Reshaping an antibody around a tyrosine on a LytR C-terminal domain

A tyrosine near the start of a helix was the landmark of this site on the LytR C-terminal domain-containing protein from an Acidimicrobiaceae bacterium. The binder was an antibody Fv, with heavy and light chains each numbered sequentially as shown. All structures and changes in binding described here were predicted, and none was measured.

Target: MRVANATTINGLAGKVTDFLAGKGYDVVAPVNANSYLSATTIYYAPGFLYSADSLAEDLALSPASVAPYSSSVPLNLPEEDITVLAGPDLSILANG

Starting design: VH: EVQLVQSGRGLVRPGGSLRLSCAASGFTFSDHGMSWVRQGPGMGLEWVSTIHKSGSRMYYVDSVKGRFTISRDNSKDTLFLHMTSLRAEDTAVYYCAKIRNSRRSTSEFESWGQGTLVTVSS VL: DIVMTQSPSTLSASVGDRVTITCRASQSGIKYVAWYQQKPGKAPKLLMYKRDTLETGVPSRFSGSGSGTEFTLTISSLQTDDFATYYCQKEDDEYFTFGPGTKVEIK

In silico complex, binder last:
């Protein structure tokens, strides 16, 4: 999976990546998203809804944060099975 | 060693109710999602229901929605299936299964209980 | 939802034979499948996941491949322990749907 920074907070995607790696997730290098979001969205490929829902739980996000991939995903990189577009609701992970 | 020990066989009439249990040991139960899978006489495997590690989300096959409820007690390392409005087509061996750590982005059934025979007949 | 099919439904083979079992999805976009082995009177056993990754303790004579709508399980040299029913399972968004199974019998 990959984390993309959808905020102006420097290093947020890296902090979220480190947090998820510490929980045992198989994460790749983080990136910046193409646009900003007001809240985190977790995108999943076919077959990954269960894992995306579990990820939302570990990030203390509501189930409403989970969505299937669509053409509106603000990312110009090869798709992972799951992509976290980190919004400002994850800013607490950048403060540690 | 991972162990999933299921409740004994059940016999119920159509329209009846039954609660299955599955006691877990040998792993951190609260780190894993759990499922029920059934197999009718001479039939293949049919996924029935899944519950997330915290119990916050539950999924059901369409044929059991509104009749079956999956639940878990993480303080007692136990999984449950509460079945109501039972029909003859619900007759099967019911297996509980441990889902691989969802943090690895796949959700295969890595360990299985011994099975519980549920018979629904008049 | 996605329907999974398997072929053949039954196959007769001898020890040492190369055996191939096919699993097909009703829609494209399936990335991964899991494979299970079940012997009579016993619970299923996870054999393979992520299409081609062996579960711990599974012999290397088992292999997997495929993409899109078609996935295969191959046993390169059938052994007496391999006579069983094999199920594929899609790793799905909403449902953990199984194929109908393929029974491998002694010839």
């Amino acid at each position: 999976m990959r984390v993309a920074n959808a905020t102006t907070i420097n290093g947020l995607a890296g902090k979220v990546t480190d947090f998820l790696a510490g929980k045992g997730y198989d994460v790749v290098a983080p990136v910046n998203a193409n646009s900003y979001l007001s809240a985190t969205t977790i995108y999943y490929a076919p077959g990954f809804l269960y894992s995306a829902d579990s990820l939302a739980e570990d990030l203390a996000l509501s189930p409403a944060s989970v969505a299937p991939y669509s053409s509106s995903v603000p990312l110009n990189l090869p798709e992972e099975d799951i992509t976290v577009l980190a919004g400002p609701d994850l800013s607490i992970l950048a403060n540690g | 060693e991972v162990q999933l020990v299921q409740s004994g066989r059940g016999l119920v009439r159509p329209g009846g109710s039954l609660r299955l249990s599955c006691a877990a040991s040998g792993f951190t139960f609260s780190d894993h999602g759990m499922s029920w899978v059934r197999q009718g006489p001479g039939m293949g495997l049919e996924w029935v229901s899944t519950i997330h590690k915290s119990g916050s989300r539950m999924y059901y096959v369409d044929s059991v929605k509104g009749r079956f409820t999956i639940s878990r007690d993480n303080s007692k390392d136990t999984l449950f299936l509460h079945m109501t409005s039972l029909r003859a087509e619900d007759t099967a061996v019911y297996y509980c299964a441990k889902i691989r750590n969802s943090r690895r982005s796949t959700s295969e059934f890595e360990s299985w209980g011994q099975g519980t025979l549920v018979t629904v007949s008049s | 939802d996605i329907v999974m099919t398997q072929s053949p439904s039954t196959l007769s083979a001898s020890v040492g034979d190369r055996v191939t079992i096919t699993c097909r999805a009703s829609q494209s976009g399936i990335k991964y499948v899991a494979w299970y082995q079940q012997k009579p009177g016993k619970a299923p056993k996870l054999l393979m996941y992520k299409r081609d990754t062996l579960e711990t303790g599974v012999p290397s004579r088992f292999s997997g491949s495929g993409s899109g709508t078609e996935f295969t399980l191959t046993i390169s040299s059938l052994q007496t322990d391999d006579f069983a029913t094999y199920y594929c399972q899609k790793e799905d968004d909403e449902y953990f749907t199984f194929g109908p199974g393929t029974k491998v019998e002694i010839k």

The tyrosine, target Y50, was surrounded by heavy T50, H52, I99, S102 and S107 and light F96. Farther along its helix, target D53, S54, E57 and D58 faced CDR-H2. The preceding target loop, P46 to F48, met mainly the light chain, while heavy R103 reached target K23, G24 and Y25. Each round made one or more replacements in the current lead, initially the starting design, and was compared with it.

Round 1. With heavy G33Y + light K31L + light D93T, computed binding went down, and no reliable pose emerged. Heavy G33 in CDR-H1 had hydrogen-bonded through its backbone to target Y50, light K31 in CDR-L1 had formed a salt bridge with target D81, and light D93 in CDR-L3 had bonded to the backbone of target G47 and F48. Crowding by the new ring or loss of either charge might have been responsible.

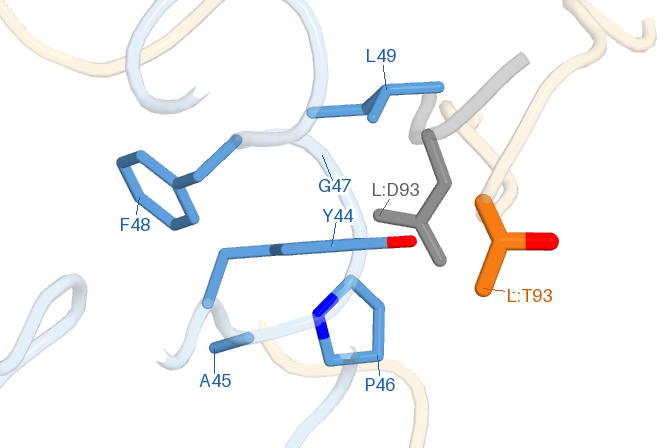
Light D93T beside target Y44 to L49, with the old side chain gray, the new one orange and target residues blue. Only one of the repeated predictions is pictured each time, with dashes for its possible hydrogen bonds; the text follows the consensus of the predictions, so the two can differ.

Round 2. Heavy S102Q + light Y32D sent computed binding down and left the pose uncertain. Heavy S102 in CDR-H3 had rested against target Y50 and hydrogen-bonded to target S54, while light Y32 in CDR-L1 had leaned on target F48. Glutamine needs more room than serine, and aspartate is a poor partner for a phenyl ring, so either was suspect.

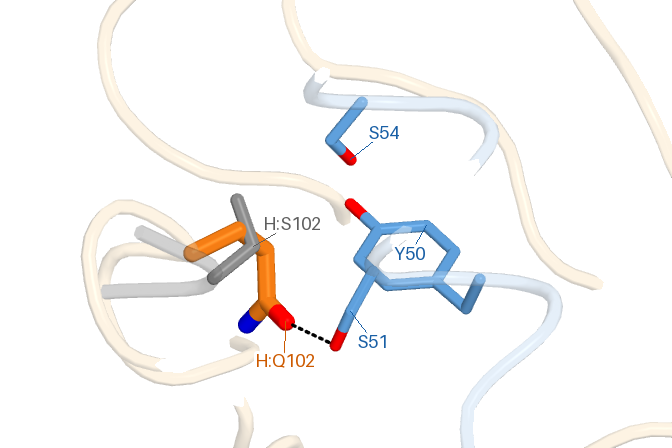
Heavy S102Q with target Y50, S51 and S54.

Round 3. Computed binding went up sharply with heavy S54L + heavy N101D. In CDR-H2, the serine had hydrogen-bonded to target E57. The leucine lay against that glutamate and bonded to it through the backbone, as heavy S56 now did too. Heavy 101 had no lasting target contact before or after. Closer enclosure of target E57 plausibly outweighed a lost salt bridge between heavy R103 and target D58, though neither replacement was tested alone. Both entered the current lead.

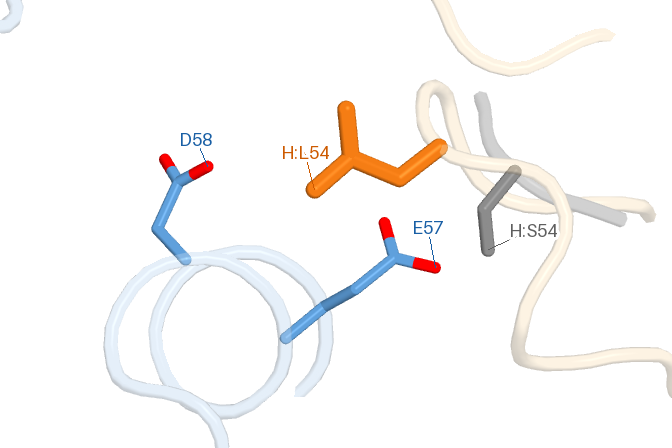
Heavy S54L with target E57 and D58.

Round 4. Heavy R100S left computed binding about level. Neither side chain at this CDR-H3 position held a steady contact with the target, which suggested that the arginine was dispensable. A new contact between light E91 and target L49 brought no evident benefit, and the replacement was set aside.

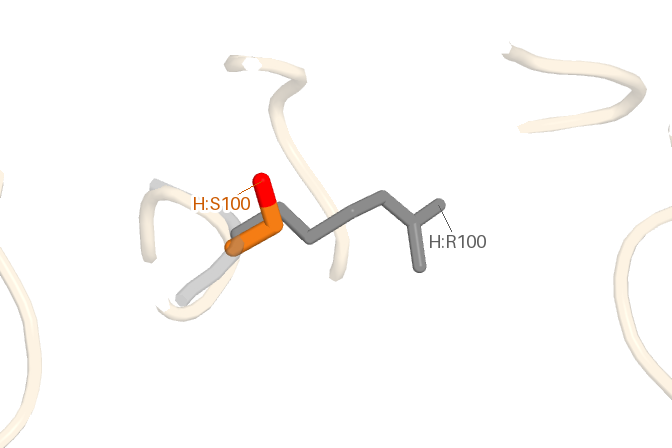
Heavy R100S, with no target residue near enough to be drawn.

Round 5. On making heavy S107T, computed binding went down. In the current lead, this CDR-H3 serine touched target Y50 and hydrogen-bonded to target S51. Threonine kept only the contact with the ring. It also has a hydroxyl, so its extra methyl group may have been awkward to accommodate. Serine stayed.

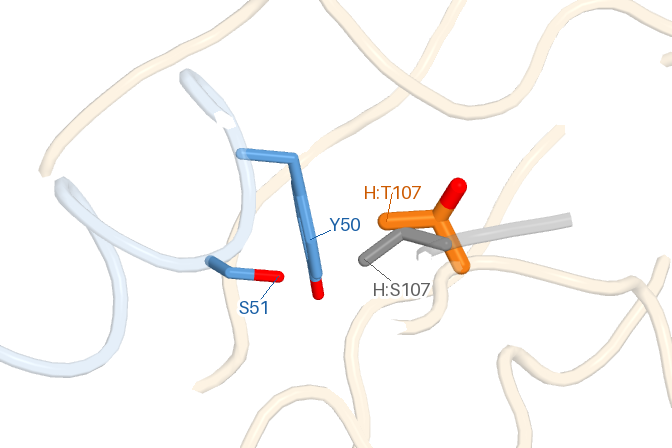
Heavy S107T with target Y50 and S51.

Round 6. Computed binding went down with heavy R57K. The CDR-H2 arginine had lain along target D53, A56, E57 and P63, forming a salt bridge with D53 and hydrogen bonds to the backbone of target D53 and L61. Lysine kept the salt bridge but lost those backbone bonds and the contacts with target A56 and E57. Preserving the charge was apparently not enough.

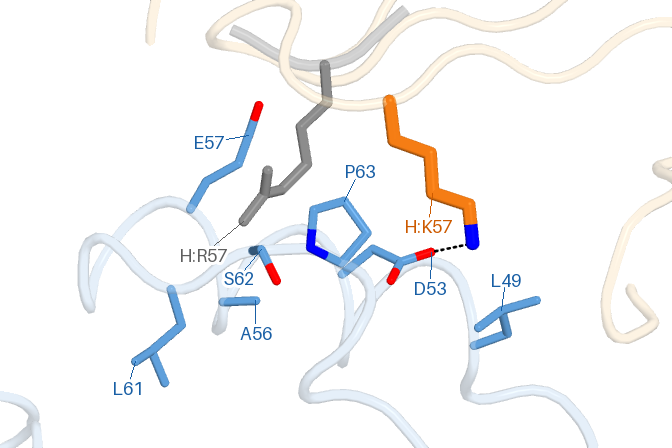
Heavy R57K with nearby target residues, including D53, A56, E57, L61 and P63.

Round 7. Light D92R made little difference to computed binding. The CDR-L3 aspartate had sat against target P46 and G47, whereas arginine only grazed target L49. The contacts did not explain why this loss was tolerated, and the current lead kept its aspartate.

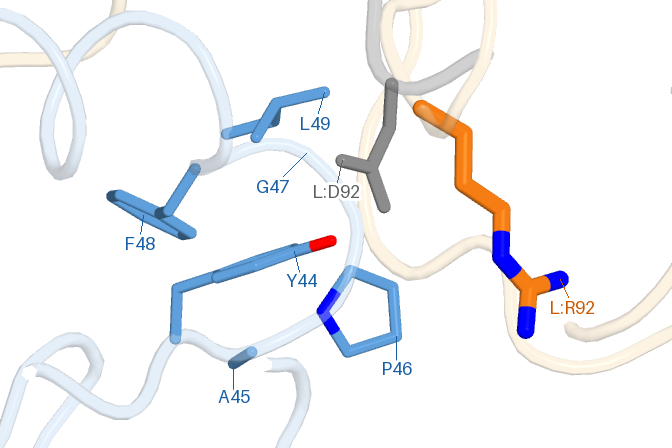
Light D92R beside target Y44 to L49.

Round 8. After heavy H52F + heavy I99L, computed binding held roughly steady. In CDR-H2, phenylalanine covered target Y50, D53 and S54 as histidine had, without its hydrogen bond to D53. In CDR-H3, leucine took over isoleucine's contact with target Y50. Backbone hydrogen bonds appeared elsewhere, while the salt bridge from light K31 to target D81 disappeared. Similar bulk seemed to serve about equally well, and neither replacement was kept.

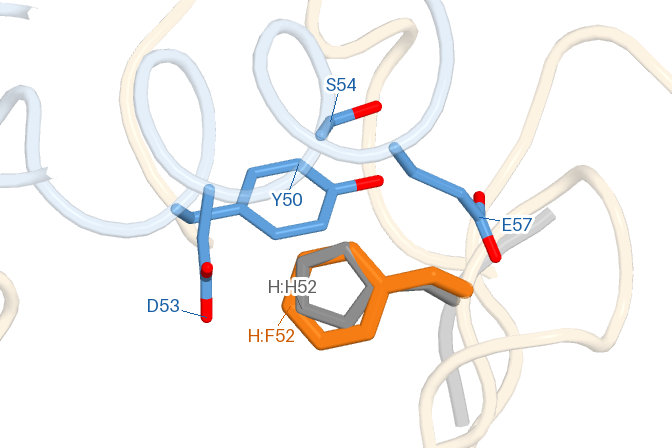
Heavy H52F with target Y50, D53, S54 and E57.

Round 9. Heavy H52N + light F96V drove computed binding down steeply. Asparagine gave up histidine's contacts with target Y50, D53 and S54 and engaged target E57 instead, while heavy R57 lost part of its hold. Valine in CDR-L3 still touched target Y50, with less surface to offer than phenylalanine. Shrinking both neighbors probably left the tyrosine poorly enclosed.

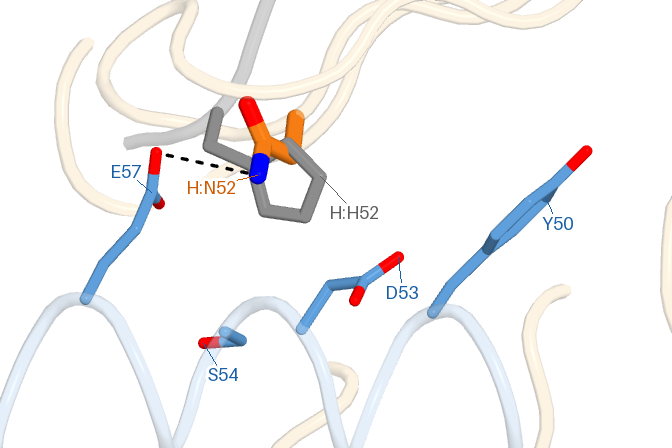
Heavy H52N with target Y50, D53, S54 and E57.

Round 10. Computed binding went down markedly with heavy S107L + light F96W. Both larger side chains still met target Y50, but leucine could not form serine's hydrogen bond to target S51. Heavy T106 and light Y32 also came away from target F48. The pocket around the tyrosine may have been overfilled, by either replacement or both.

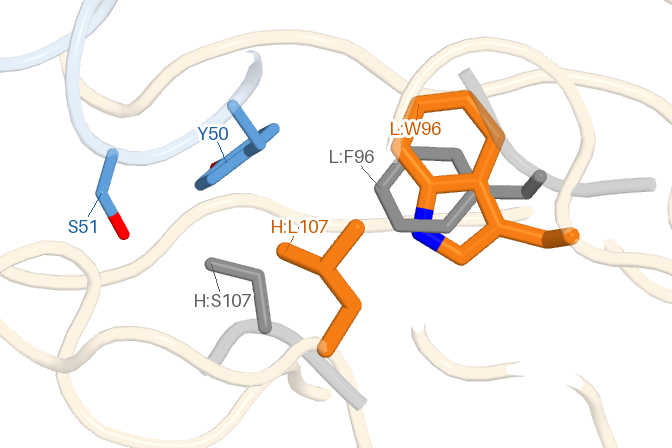
Heavy S107L + light F96W with target Y50 and S51.

Round 11. With heavy R57I + heavy R100S + light F96M, computed binding went up. Isoleucine surrendered the salt bridge to target D53 but lay against target D53, E57 and P63, with a backbone hydrogen bond to E57. Heavy S100 gained a backbone bond to target Y50, and flexible methionine replaced phenylalanine against that ring. Since heavy R100S alone had been neutral, better nonpolar fit at the other positions was a plausible but unisolated cause. All three were carried forward.

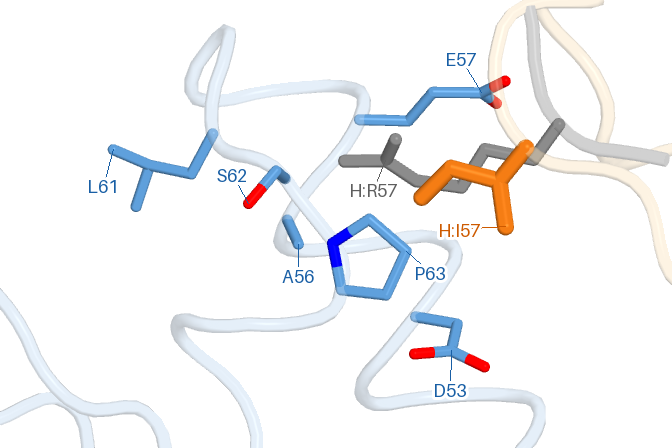
Heavy R57I with nearby target residues, including D53, E57 and P63.

Round 12. Heavy T106V + light Y32E brought computed binding down. In CDR-H3, the contact shifted from target G47 with threonine to target F48 with valine. Light Y32 had only brushed target P46, G47 and F48, and glutamate made no lasting contact. As in round 2, an acid at light 32 accompanied a decline, but again another replacement came with it.

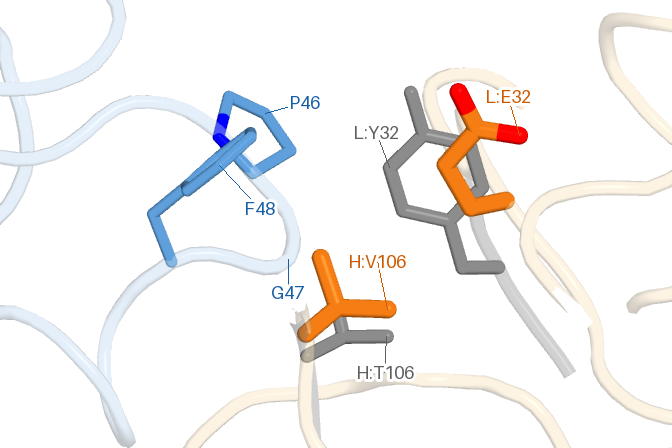
Heavy T106V + light Y32E with target P46, G47 and F48.

Round 13. Computed binding went up with light Y32K. Where tyrosine had skimmed the target loop, lysine settled against target F48. Heavy S105 also met that ring, and heavy R104 bonded to the backbone of target G24. Lysine's carbon chain and positive tip can both suit an aromatic ring, and a preference for positive charge would fit the earlier results with acids. The replacement joined the current lead.

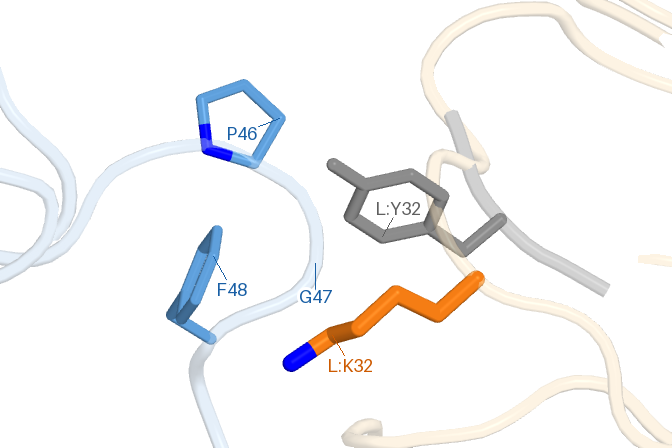
Light Y32K with target P46, G47 and F48.

Round 14. Heavy S107T was tried in this newer background, and computed binding went down. Serine and threonine both touched target Y50, but hydrogen bonds were lost from heavy R104 to target G24 and from light D92 to target L49. This time the serine had no bond to target S51 to lose, so limited room was the better common explanation for rounds 5, 10 and 14.

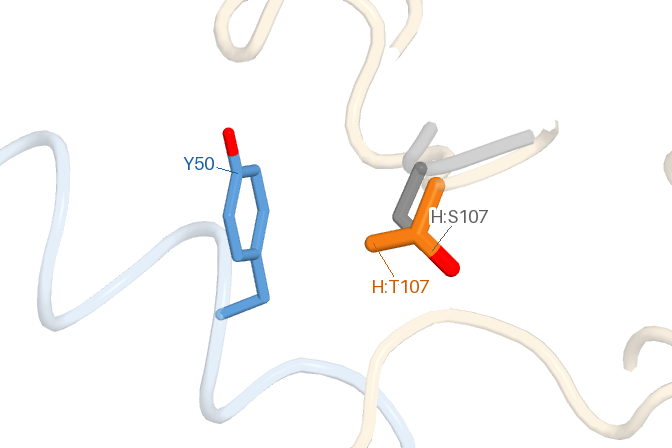
Heavy S107T with target Y50.

Round 15. With light E94R, computed binding went up. The CDR-L3 glutamate had scarcely reached target L49. Arginine lay along that leucine, formed a salt bridge with target D53 and hydrogen-bonded to the backbone of target P63. It thus restored the positive partner that target D53 had lost in round 11, which likely helped, although heavy T50 slipped off target Y50 and heavy I57 off target D53. The arginine was kept.

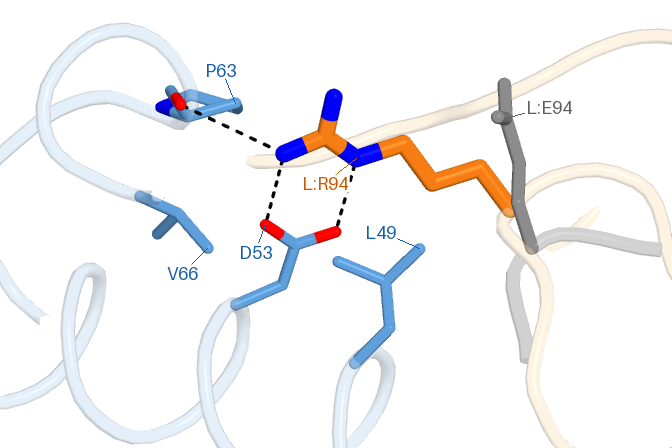
Light E94R with target L49, D53, P63 and V66.

Round 16. Computed binding was essentially unchanged by heavy S56A. Alanine lost the side-chain hydrogen bond to target E57 but preserved the backbone bond and the close contact. CDR-H2 therefore seemed to hold this glutamate largely through its backbone. The current lead retained serine.

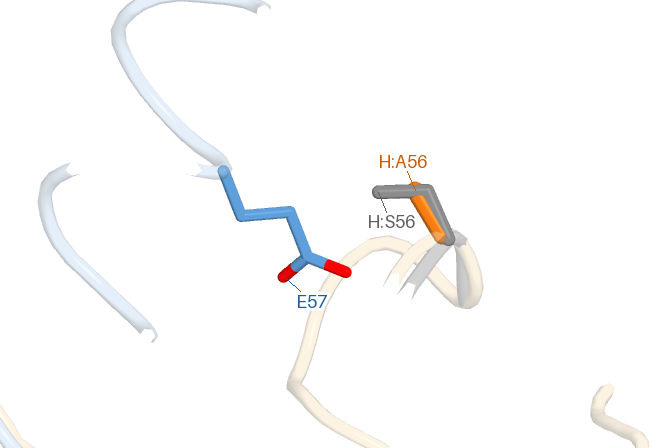
Heavy S56A with target E57.

Round 17. Heavy H52Q + heavy L54I produced no clear change in computed binding. Glutamine reproduced histidine's contacts with target Y50, D53 and S54, including the hydrogen bond to S54, and added a bond to the backbone of Y50. Being longer than the asparagine of round 9, it may have spanned this patch more easily. Isoleucine met target E57 as leucine had. Neither was adopted.

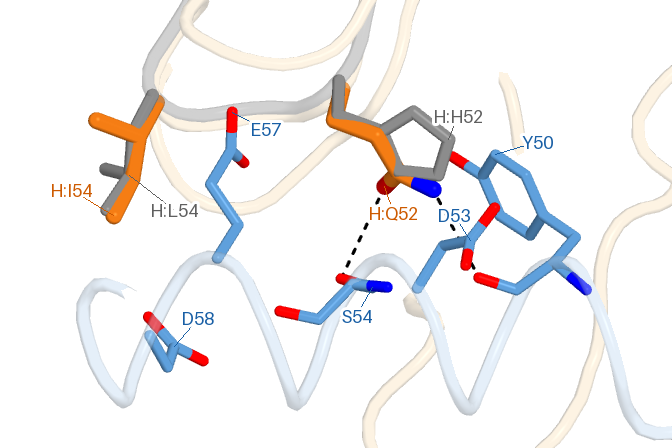
Heavy H52Q + heavy L54I with target Y50, D53, S54, E57 and D58.

Round 18. Computed binding went down heavily with heavy L54V + heavy S100A + light R94D, and the complex could not be placed with confidence. Heavy L54 had lain against target E57, heavy S100 had only brushed target Y50, and light R94 had paired with target D53. Putting an acid opposite that aspartate was the likeliest problem, although the heavy replacements could have contributed.

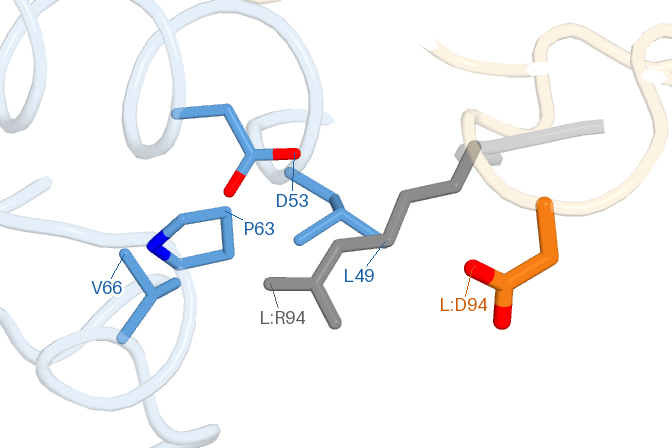
Light R94D laid onto the earlier design's pose, with target L49, D53, P63 and V66.

The best design overall came from round 15 and carried heavy S54L + R57I + R100S + N101D and light Y32K + E94R + F96M. Its computed binding was far above that of the starting design, and its interface was predicted with confidence.

Final design: VH: EVQLVQSGRGLVRPGGSLRLSCAASGFTFSDHGMSWVRQGPGMGLEWVSTIHKLGSIMYYVDSVKGRFTISRDNSKDTLFLHMTSLRAEDTAVYYCAKISDSRRSTSEFESWGQGTLVTVSS VL: DIVMTQSPSTLSASVGDRVTITCRASQSGIKKVAWYQQKPGKAPKLLMYKRDTLETGVPSRFSGSGSGTEFTLTISSLQTDDFATYYCQKEDDRYMTFGPGTKVEIK

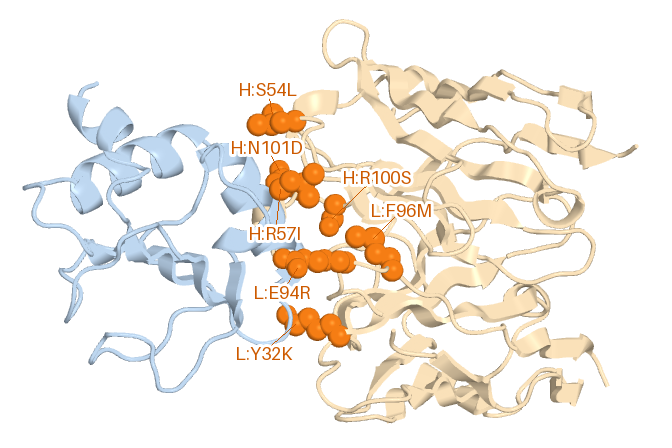
The whole final complex, with the target pale blue, the binder pale orange and side chains that differ from the start as orange spheres.

The predictions favored a snug enclosure for target Y50, with small serines at heavy 102 and 107, a backbone bond from heavy G33, and medium-sized nonpolar side chains at heavy 99 and light 96. Heavy 52 seemed to need enough reach to cover target Y50, D53 and S54, which histidine, phenylalanine and glutamine all had.

Along the helix, they favored holding target E57 with the CDR-H2 backbone, flanked by leucine or isoleucine at heavy 54 and isoleucine at heavy 57. Target D53 was best served by arginine at light 94, while heavy K53 paired with target D58. At the edges, heavy R103 met target K23 to Y25, and light D92 bonded to the backbone of target G47 to L49. Lysine was preferred at light 32, although its contact with target F48 did not persist in the final model.

The predictions argued most directly against enlarging heavy 107 or putting lysine at heavy 57. On the weaker evidence of combined replacements, they also discouraged acids at light 32 and 94, asparagine at heavy 52, and valine or tryptophan at light 96.